The target was a DUF4397 domain-containing protein from Eubacteriales.

Target sequence: MANYSTVYGIVGSVTPFYTTVSDHSCSLLISVNTQTMGQINFVVSPQTFVLEQHTFGQGEPIIGIYDTSVPVPLIYPPQYQAVVLAQNTFGYRAALNYFDEDLLSVDQTMKLNIPSDGSTQVLLVNGQNFAYNPGDHYLFILYMSDSMNPSTEVTPQKIIVFCNSDE

Starting antibody Fv, numbered sequentially along each chain: VH: EVQLQQSGAELVKPGASVKLSCTASGFTFTRTYMHWVKQRPEQGLEWIGRIQPGAGETKYDPKFQGKATITADTSSNAAYLQLSSLTSEDTAVYFCARGSRLDDYWGQGTLVTVSS VL: DIVLTQSPASLAVSLGQRATISCRASESLVKEEIVKLHWYQQKPGQPPKLLIYRGSILASGIPTRFSGSGSRTDFTLTINPVEADDVATYYCQQNLNGRSAFGGGTKLEIK

Predicted starting complex, target first:
């Protein structure tokens, strides 16, 4: 079972990330300065989903998501494999979780509301519109902190649907 | 504010067809599932099938293949159940319901009476 | 096709006692750690009302004397203590893989 954690911070540096067996790399190391965890590093691989294919630079607000079930090196600063990266110019909050067909998260902490007025974008990972019920998928959601006011119900600005392998 | 309003009771003859409606409001009709459920007098609940209105994709219980046809009209936010070749066994209350669990909201039910 | 076998068909219980209703599925009702078995109460002339979802989670506004338990294929609805307002028919329902089915129902009466 995959469990994801969200990190909010400011990009400190963006540098190449090398393996011990190659002198060039398709991976990056992005340092992130956080208020609560100090400095952390994200390894950004070809498998990392980057919202809107944004290119990060020093000083940009960033959201990063990593899988907490994956072992991490015991090094400082902490180093995580990035699953999702997103620019956070507007101070959004984010989550990556599995939602059932009623849009209730598997841990039952969050239920998604998708208004009929079209104010929530529902997209595939390739940026195309997804016109169907996004439930029964892993979803990356982007929402304002005030959209979760004392209940578990959230009205996100954006939902990214991570389709199952048989789709 | 979510509402499912079902059409009124029907009195129909054996061999005829009937089309029931369920009009939805207060939610995104194209991104939900709409279900139909049959309940004969003093009998249990039988799931007929469901539609995903945005795609028009349907699934049916095998017992209702050829008997029931579920459609939706996204411009009027309505789901429909058509029953063909009616017999006395089709005399029942028919419910529509929203959601995958049938757990969000149910319509009030529509009585169909098949009588000679 | 997933078959739900619900037992007993009817049940008479004294006020203040425990009622236990069983539902057994022909195959596992768990997908991505989500249990796809739910319990409904229906009183005459009314649509069904959700009691328990995902096997064990109490629906909003339902008293704690209702509880659900079970695993994979074998599920139980418990009412303890039974009150007069609980006279109704109870159904289990599964919604695995975009389909649905109901159990045969259990009519609860007061002795």
């Amino acid at each position: 079972m995959a469990n994801y954690s969200t990190v909010y911070g400011i990009v400190g540096s963006v540098t190449p990330f090398y393996t011990t067996v190659s002198d060039h790399s398709c991976s990056l190391l992005i340092s992130v300065n956080t208020q609560t965890m100090g400095q952390i590093n994200f390894v950004v691989s070809p498998q990392t989903f980057v919202l809107e294919q944004h290119t990060f630079g020093q000083g940009e607000p960033i959201i990063g998501i990593y899988d907490t079930s994956v072992p991490v090196p015991l090094i400082y600063p902490p180093q995580y494999q990035a699953v999702v990266l997103a620019q956070n110019t507007f101070g959004y909050r984010a989550a990556l979780n599995y939602f059932d067909e009623d849009l209730l998260s598997v841990d039952q902490t969050m239920k998604l509301n998708i208004p009929s007025d079209g104010s929530t974008q529902v997209l595939l990972v390739n940026g195309q519109n997804f016109a169907y019920n996004p439930g029964d998928h892993y979803l990356f959601i982007l929402y304002m902190s005030d959209s979760m006011n004392p209940s578990t119900e959230v009205t996100p600005q954006k939902i990214i649907v991570f389709c199952n392998s048989d789709e | 504010e979510v509402q499912l309003q079902q059409s009124g009771a029907e009195l129909v003859k054996p061999g005829a067809s009937v089309k029931l409606s369920c009009t939805a409001s207060g939610f995104t009709f194209t991104r939900t599932y709409m279900h139909w459920v049959k309940q004969r007098p003093e009998q249990g609940l039988e799931w007929i099938g469901r539609i995903q209105p945005g795609a028009g994709e349907t699934k049916y219980d095998p017992k209702f293949q050829g008997k029931a046809t579920i459609t939706a009209d996204t411009s009027s936010n309505a789901a429909y159940l058509q029953l063909s070749s009616l017999t006395s066994e089709d005399t029942a209350v028919y419910f529509c319901a929203r959601g995958s669990r049938l757990d969000d909201y149910w319509g009030q039910g529509t009585l169909v009476t098949v009588s000679s | 096709d997933i078959v739900l076998t619900q037992s007993p068909a009817s049940l008479a219980v004294s006020l203040g006692q425990r009622a236990t209703i069983s539902c057994r599925a022909s195959e596992s009702l768990v997908k991505e750690e989500i249990v796809k078995l739910h319990w409904y109460q229906q009183k005459p002339g009314q649509p069904p009302k959700l009691l328990i979802y995902r096997g064990s989670i109490l629906a909003s506004g339902i008293p704690t004397r209702f509880s659900g338990s079970g695993s994979r294929t074998d599920f139980t609805l418990t009412i303890n203590p039974v009150e007069a307002d609980d006279v109704a028919t109870y159904y289990c329902q599964q919604n695995l893989n975009g389909r649905s089915a109901f159990g045969g129902g259990t009519k609860l009466e007061i002795k």

All structures and binding changes here were computational predictions, not measurements.

## Variant 1

Heavy T28S/R31Y and light I57T were made in the starting design, which had no reliable pose to show contacts. The mutations were expected to improve binding, and became the running best.

Heavy Tyr31 packed against target Ile114, Val122 and Pro134, and its backbone hydrogen-bonded to Asn133. Heavy Ser28 also met target Ile114, while light Thr57 grazed target Gln108. An aromatic ring plausibly suited the nonpolar patch better than arginine, though no mutation was tested alone.

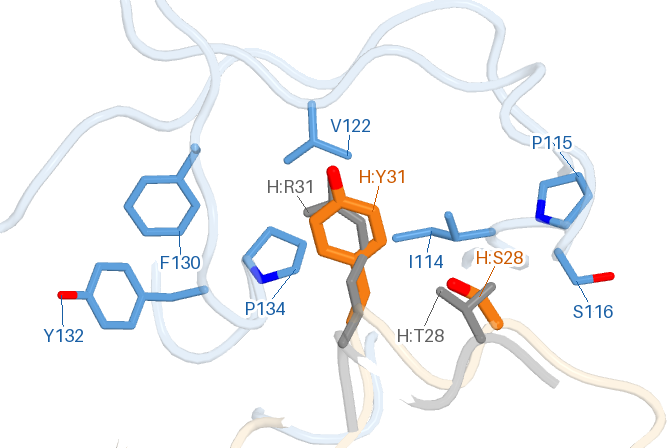
Heavy R31Y and T28S near target Ile114, Val122 and Pro134, with old side chains gray, new ones orange and target residues blue. The close-ups each come from a single predicted structure, whose polar contacts are dashed; only those that persist from model to model count as bonds in the text.

## Variant 2

Here heavy Y31T and light K31R/T57F were examined. Heavy Tyr31 had covered the nonpolar patch, light Lys31 had salt-bridged target Asp136, and light Thr57 had brushed target Gln108. Predicted binding was greatly diminished.

No dependable pose emerged. Threonine may have been too small for the patch, but the light mutations could also have contributed.

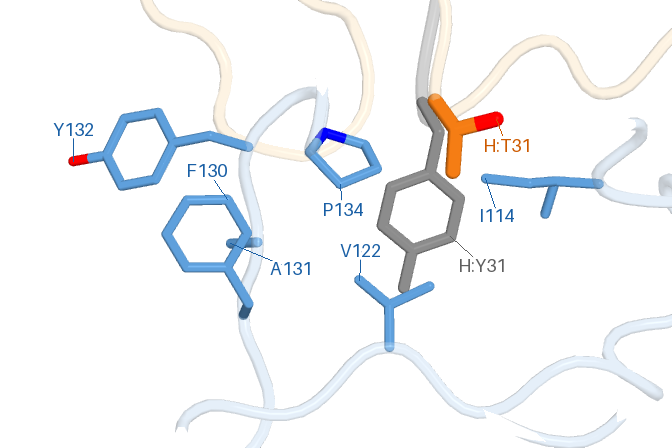
Heavy Y31T, overlaid on the earlier pose, near target Ile114, Val122 and Pro134.

## Variant 3

Light E32G/K36L replaced a glutamate lying against target Met1 and Tyr98 and a lysine salt-bridging target Glu101 and Asp136. The pair was annotated as strongly reducing predicted affinity.

The pose became uncertain. Glycine offered no side chain for packing, and leucine no charge for the acids, so either could have been responsible.

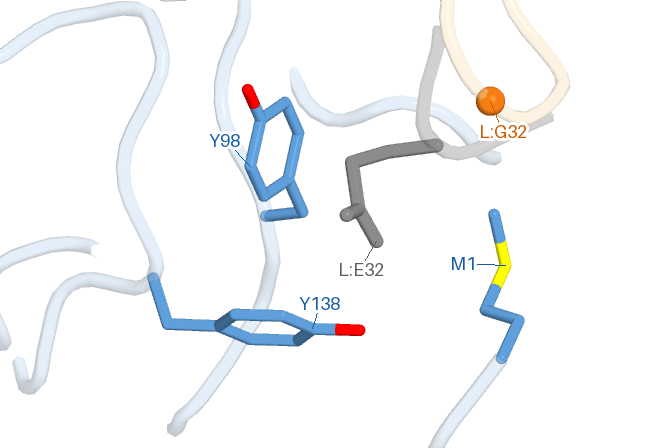
Light E32G near target Met1 and Tyr98.

## Variant 4

Heavy Y31Q and light E32V/Y53S changed the ring on the nonpolar patch, the glutamate against target Tyr98, and a framework tyrosine skimming target Leu104 and Gln108. We'd have expected much weaker binding than the running best's.

Again the antibody could not be placed reliably. Both variants that replaced heavy Tyr31 hinted at the ring's value, without isolating it.

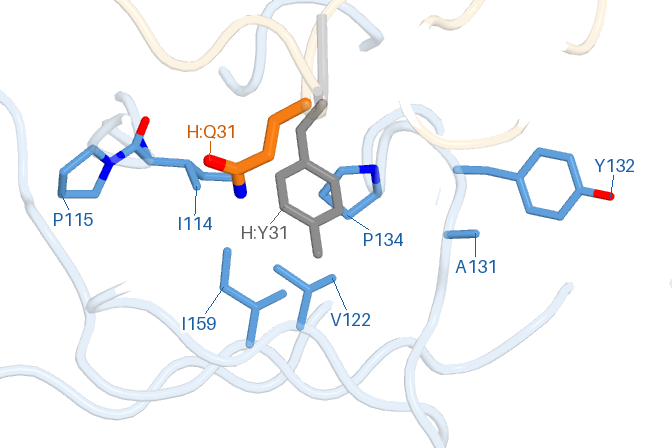
Heavy Y31Q, overlaid on the earlier pose, near target Ile114, Val122 and Pro134.

## Variant 5

Heavy R101Y and light V35T/L96F came next. Heavy Arg101 had salt-bridged target Asp100 and Asp102; neither light residue had made steady contact. The set was expected to improve binding, and became the running best.

Heavy Tyr101 hydrogen-bonded to target Asp100, packed against Asp102 and bonded to it through its own backbone. The light positions still made no lasting contact. Apparently these acids did not require a positive partner here, though credit remained shared.

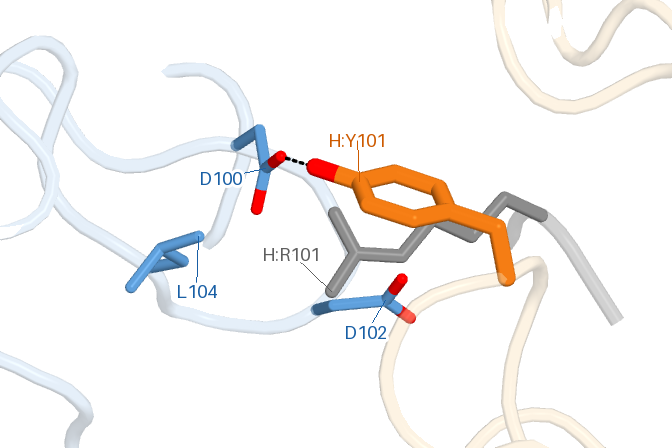
Heavy R101Y near target Asp100, Asp102 and Leu104.

## Variant 6

Here heavy E57I and light I34Y/Y53T were examined. Heavy Glu57 had rested on target Tyr132, light Ile34 on target Tyr98, Asp100 and Val106, and light Tyr53 had hydrogen-bonded to target Gln108. Modelled binding was diminished.

Heavy Ile57 kept its contact and light Tyr34 added hydrogen bonds to the target backbone. However, light Thr53 lost contact, and light Arg54 lost its salt bridge to target Asp100 and two hydrogen bonds. The bulkier tyrosine may have displaced that arginine.

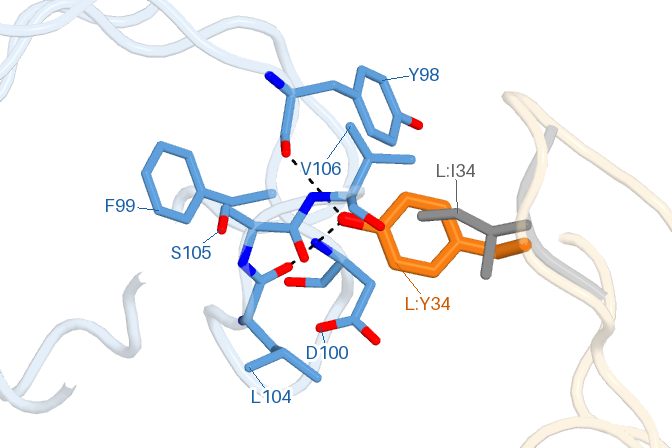
Light I34Y near target Tyr98, Asp100 and Val106.

## Variant 7

Heavy S28F and light N95K/G98H were combined. Heavy Ser28 had hydrogen-bonded to target Asn113 and the Ile114 backbone; light Asn95 had hydrogen-bonded to target Glu101, which light Gly98 only grazed. The predicted annotation was strongly affinity-reducing.

Heavy Phe28 lay along target Ile114 to Ser116, light Lys95 merely packed against target Glu101, and light His98 hydrogen-bonded to target Asp136. The new contacts seemingly could not replace the original hydrogen bonds.

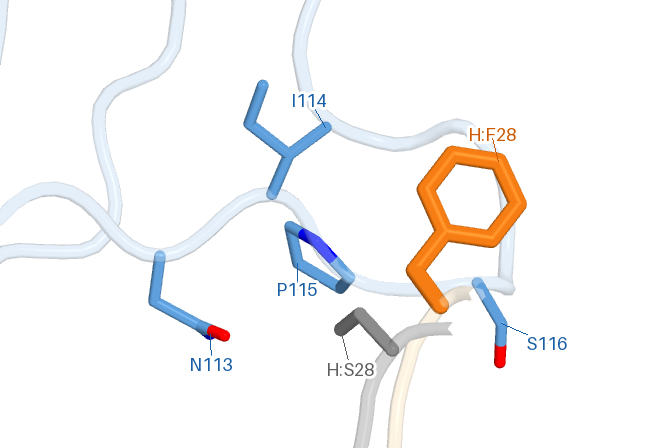
Heavy S28F near target Asn113, Ile114, Pro115 and Ser116.

## Variant 8

Heavy Y101I and light T57Y/A59E altered the tyrosine bonded to target Asp100 and Asp102, the threonine near target Gln108, and an alanine without steady contact. We'd have expected binding on par with the running best's, which was retained.

Heavy Ile101 kept only the backbone bond to target Asp102. Light Tyr57 packed against target Gln108 and heavy Ala55 against target Ala131, perhaps compensating.

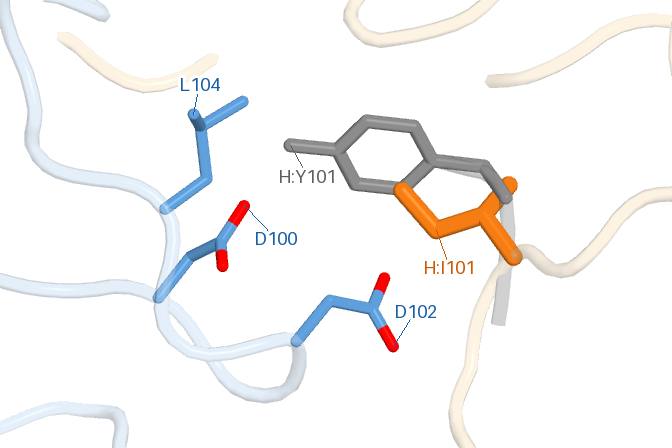
Heavy Y101I near target Asp100 and Asp102.

## Variant 9

Heavy S28G/G99D and light I34D changed the serine bonded to target Asn113, a glycine bordering target Asp102, and the isoleucine against target Tyr98, Asp100 and Val106. They were expected to weaken binding sharply.

No convincing pose remained. Both aspartates were introduced beside target acids, making repulsion a plausible cause.

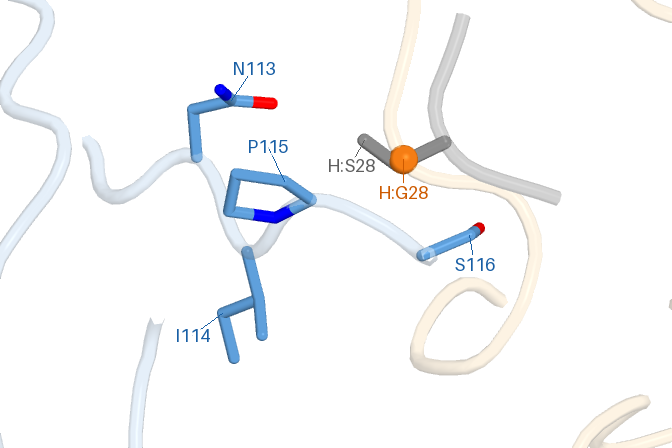
Heavy S28G near target Asn113 and Ile114.

## Variant 10

Here light I34N was examined alone, at the same contact with target Tyr98, Asp100 and Val106. Computed binding was greatly diminished.

Light Asn34 scarcely reached the target, and light Tyr53 and Arg54 each lost a hydrogen bond. With the tyrosine and aspartate results, this suggested a preference for a medium-sized hydrophobic side chain.

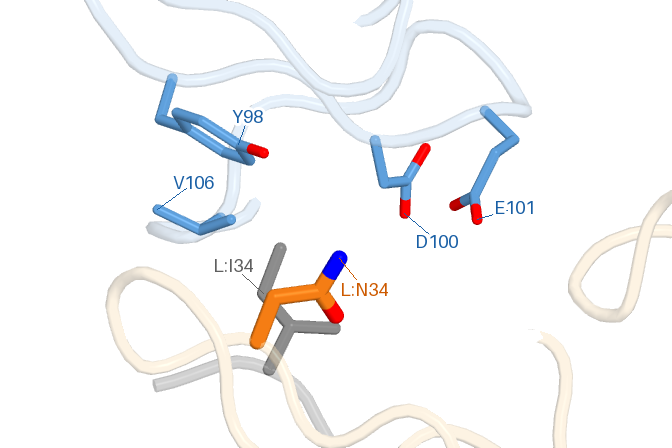
Light I34N near target Tyr98, Asp100, Glu101 and Val106.

## Variant 11

Heavy Y33K replaced a tyrosine packed against target Glu101 and Asn133. It was annotated as enhancing predicted affinity, and became the running best.

Lysine preserved both contacts and added a salt bridge to target Glu101, the likely source of the gain. Heavy Ala55 also picked up packing and a backbone hydrogen bond with target Ala131, while light Tyr53 lost its bond to target Gln108.

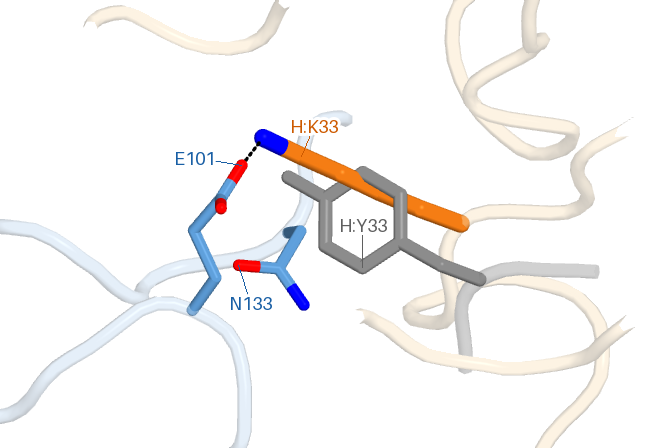
Heavy Y33K near target Glu101 and Asn133.

## Variant 12

Heavy G99K changed the glycine at the edge of target Asp102. We'd have expected far weaker binding than the running best's.

The lysine formed no salt bridge. Heavy Ser100 and Leu102 lost their backbone bonds to target Asp102, and heavy Arg98 approached the like-charged target Lys111. Glycine probably allowed a loop shape that neither lysine nor aspartate supported.

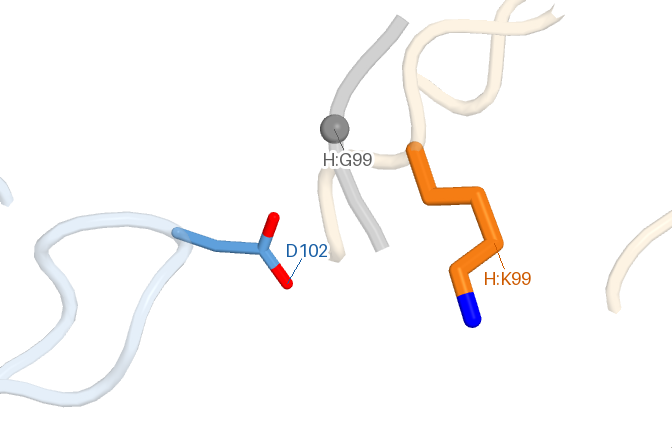
Heavy G99K near target Asp102.

## Variant 13

Heavy Y101L replaced the tyrosine that packed against and hydrogen-bonded to target Asp100 and Asp102. It was expected to weaken binding.

Leucine hardly touched the target, and heavy positions 101 and 102 both lost backbone bonds to target Asp102. Isoleucine had kept its backbone bond in a variant predicted to be neutral, so these bonds may have mattered more than the hydroxyl.

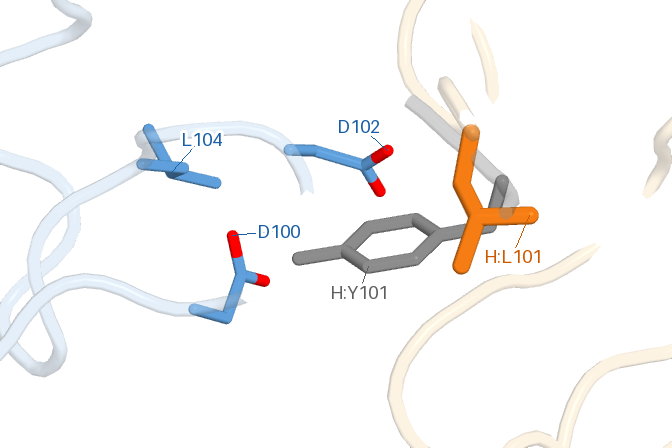
Heavy Y101L near target Asp100 and Asp102.

## Variant 14

Here light R54Y was examined. The arginine had salt-bridged target Asp100, hydrogen-bonded to the backbone of Leu104, Ser105 and Val106, and packed against Leu104 and Gln108. Predicted binding was greatly diminished.

Tyrosine only rested against target Asp100, and heavy Tyr101 and light Thr57 lost hydrogen bonds too. Arginine's charge and multiple donors apparently held this network together.

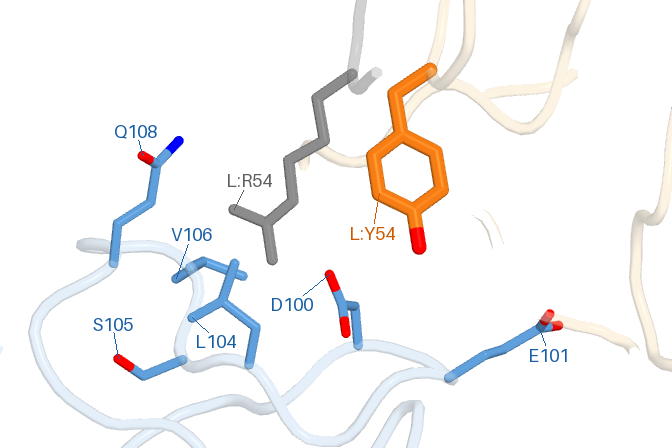
Light R54Y near target Asp100, Leu104, Ser105 and Val106.

## Variant 15

Heavy F27T/Q52T changed a phenylalanine grazing target Ser116 and a glutamine that packed against target Tyr132 and bonded to the Asn133 backbone. The predicted annotation was strongly affinity-reducing.

Heavy Thr27 and its neighbors gained backbone bonds to target Ser116, but heavy Thr52 lost contact and heavy Ala55 lost its bond to target Ala131. Threonine may have been too short at heavy 52, or the missing phenylalanine may have reshaped CDR-H1.

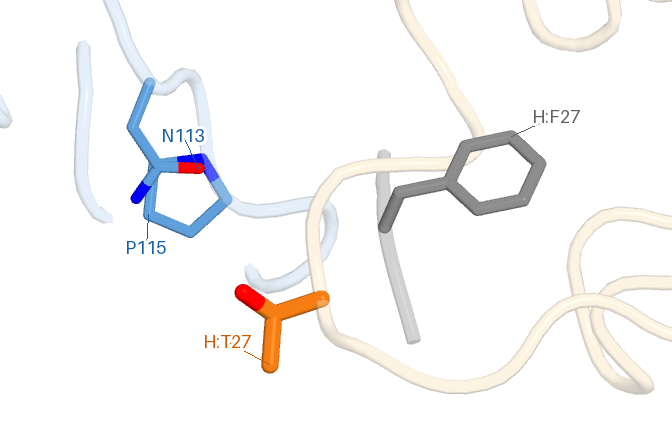
Heavy F27T near target Asn113 and Pro115.

## Variant 16

Light K36R/Y53F changed the lysine salt-bridging target Asp136 and the tyrosine skimming target Leu104 and Gln108. We'd have expected stronger binding than the running best's, and the pair was kept.

Light Arg36 maintained the salt bridge, light Phe53 packed against target Leu104, and heavy Asp103 gained a backbone bond to target Asp102. Phenylalanine plausibly suited the leucine, though the mutations were not separated.

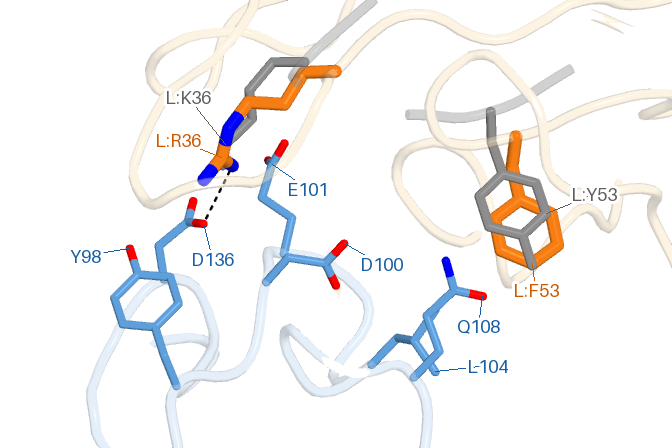
Light K36R and Y53F near target Asp136, Leu104 and Gln108.

## The overall best

Variant 16 ranked highest, with a confidently modelled interface and far better predicted binding than the start. It carried heavy T28S/R31Y/Y33K/R101Y and light V35T/K36R/Y53F/I57T/L96F.

Final sequence: VH: EVQLQQSGAELVKPGASVKLSCTASGFSFTYTKMHWVKQRPEQGLEWIGRIQPGAGETKYDPKFQGKATITADTSSNAAYLQLSSLTSEDTAVYFCARGSYLDDYWGQGTLVTVSS VL: DIVLTQSPASLAVSLGQRATISCRASESLVKEEITRLHWYQQKPGQPPKLLIFRGSTLASGIPTRFSGSGSRTDFTLTINPVEADDVATYYCQQNFNGRSAFGGGTKLEIK

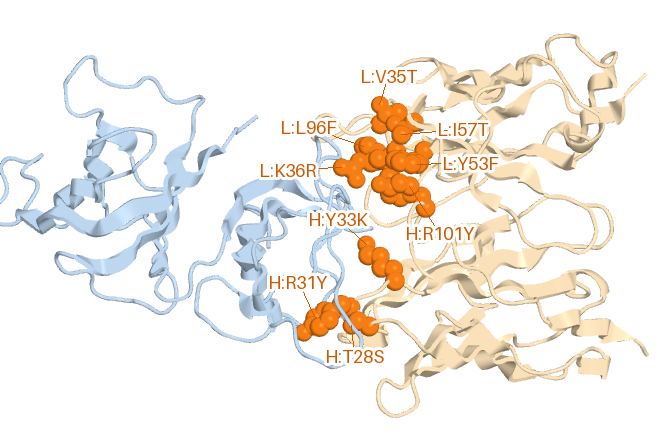
The final complex, with the target pale blue, the antibody pale orange and side chains that differ from the start as orange spheres.

The predictions favored positive partners for three target acids: light Arg54 for Asp100, heavy Lys33 for Glu101 and light Arg36 for Asp136. Target Asp102 was best met by the CDR-H3 backbone, with glycine at heavy 99 and tyrosine at heavy 101.

They also favored aromatic or hydrophobic packing: heavy Tyr31 on target Ile114, Val122 and Pro134, light Ile34 on target Tyr98 and Val106, and light Phe53 on target Leu104. Polar heavy Ser28, heavy Gln52 and light Asn95 appeared worth keeping, though they were changed only in combinations.

The predictions argued against polar residues at light 34, replacing light Arg54 or heavy Gly99, and adding charge or bulk at the expense of existing hydrogen bonds.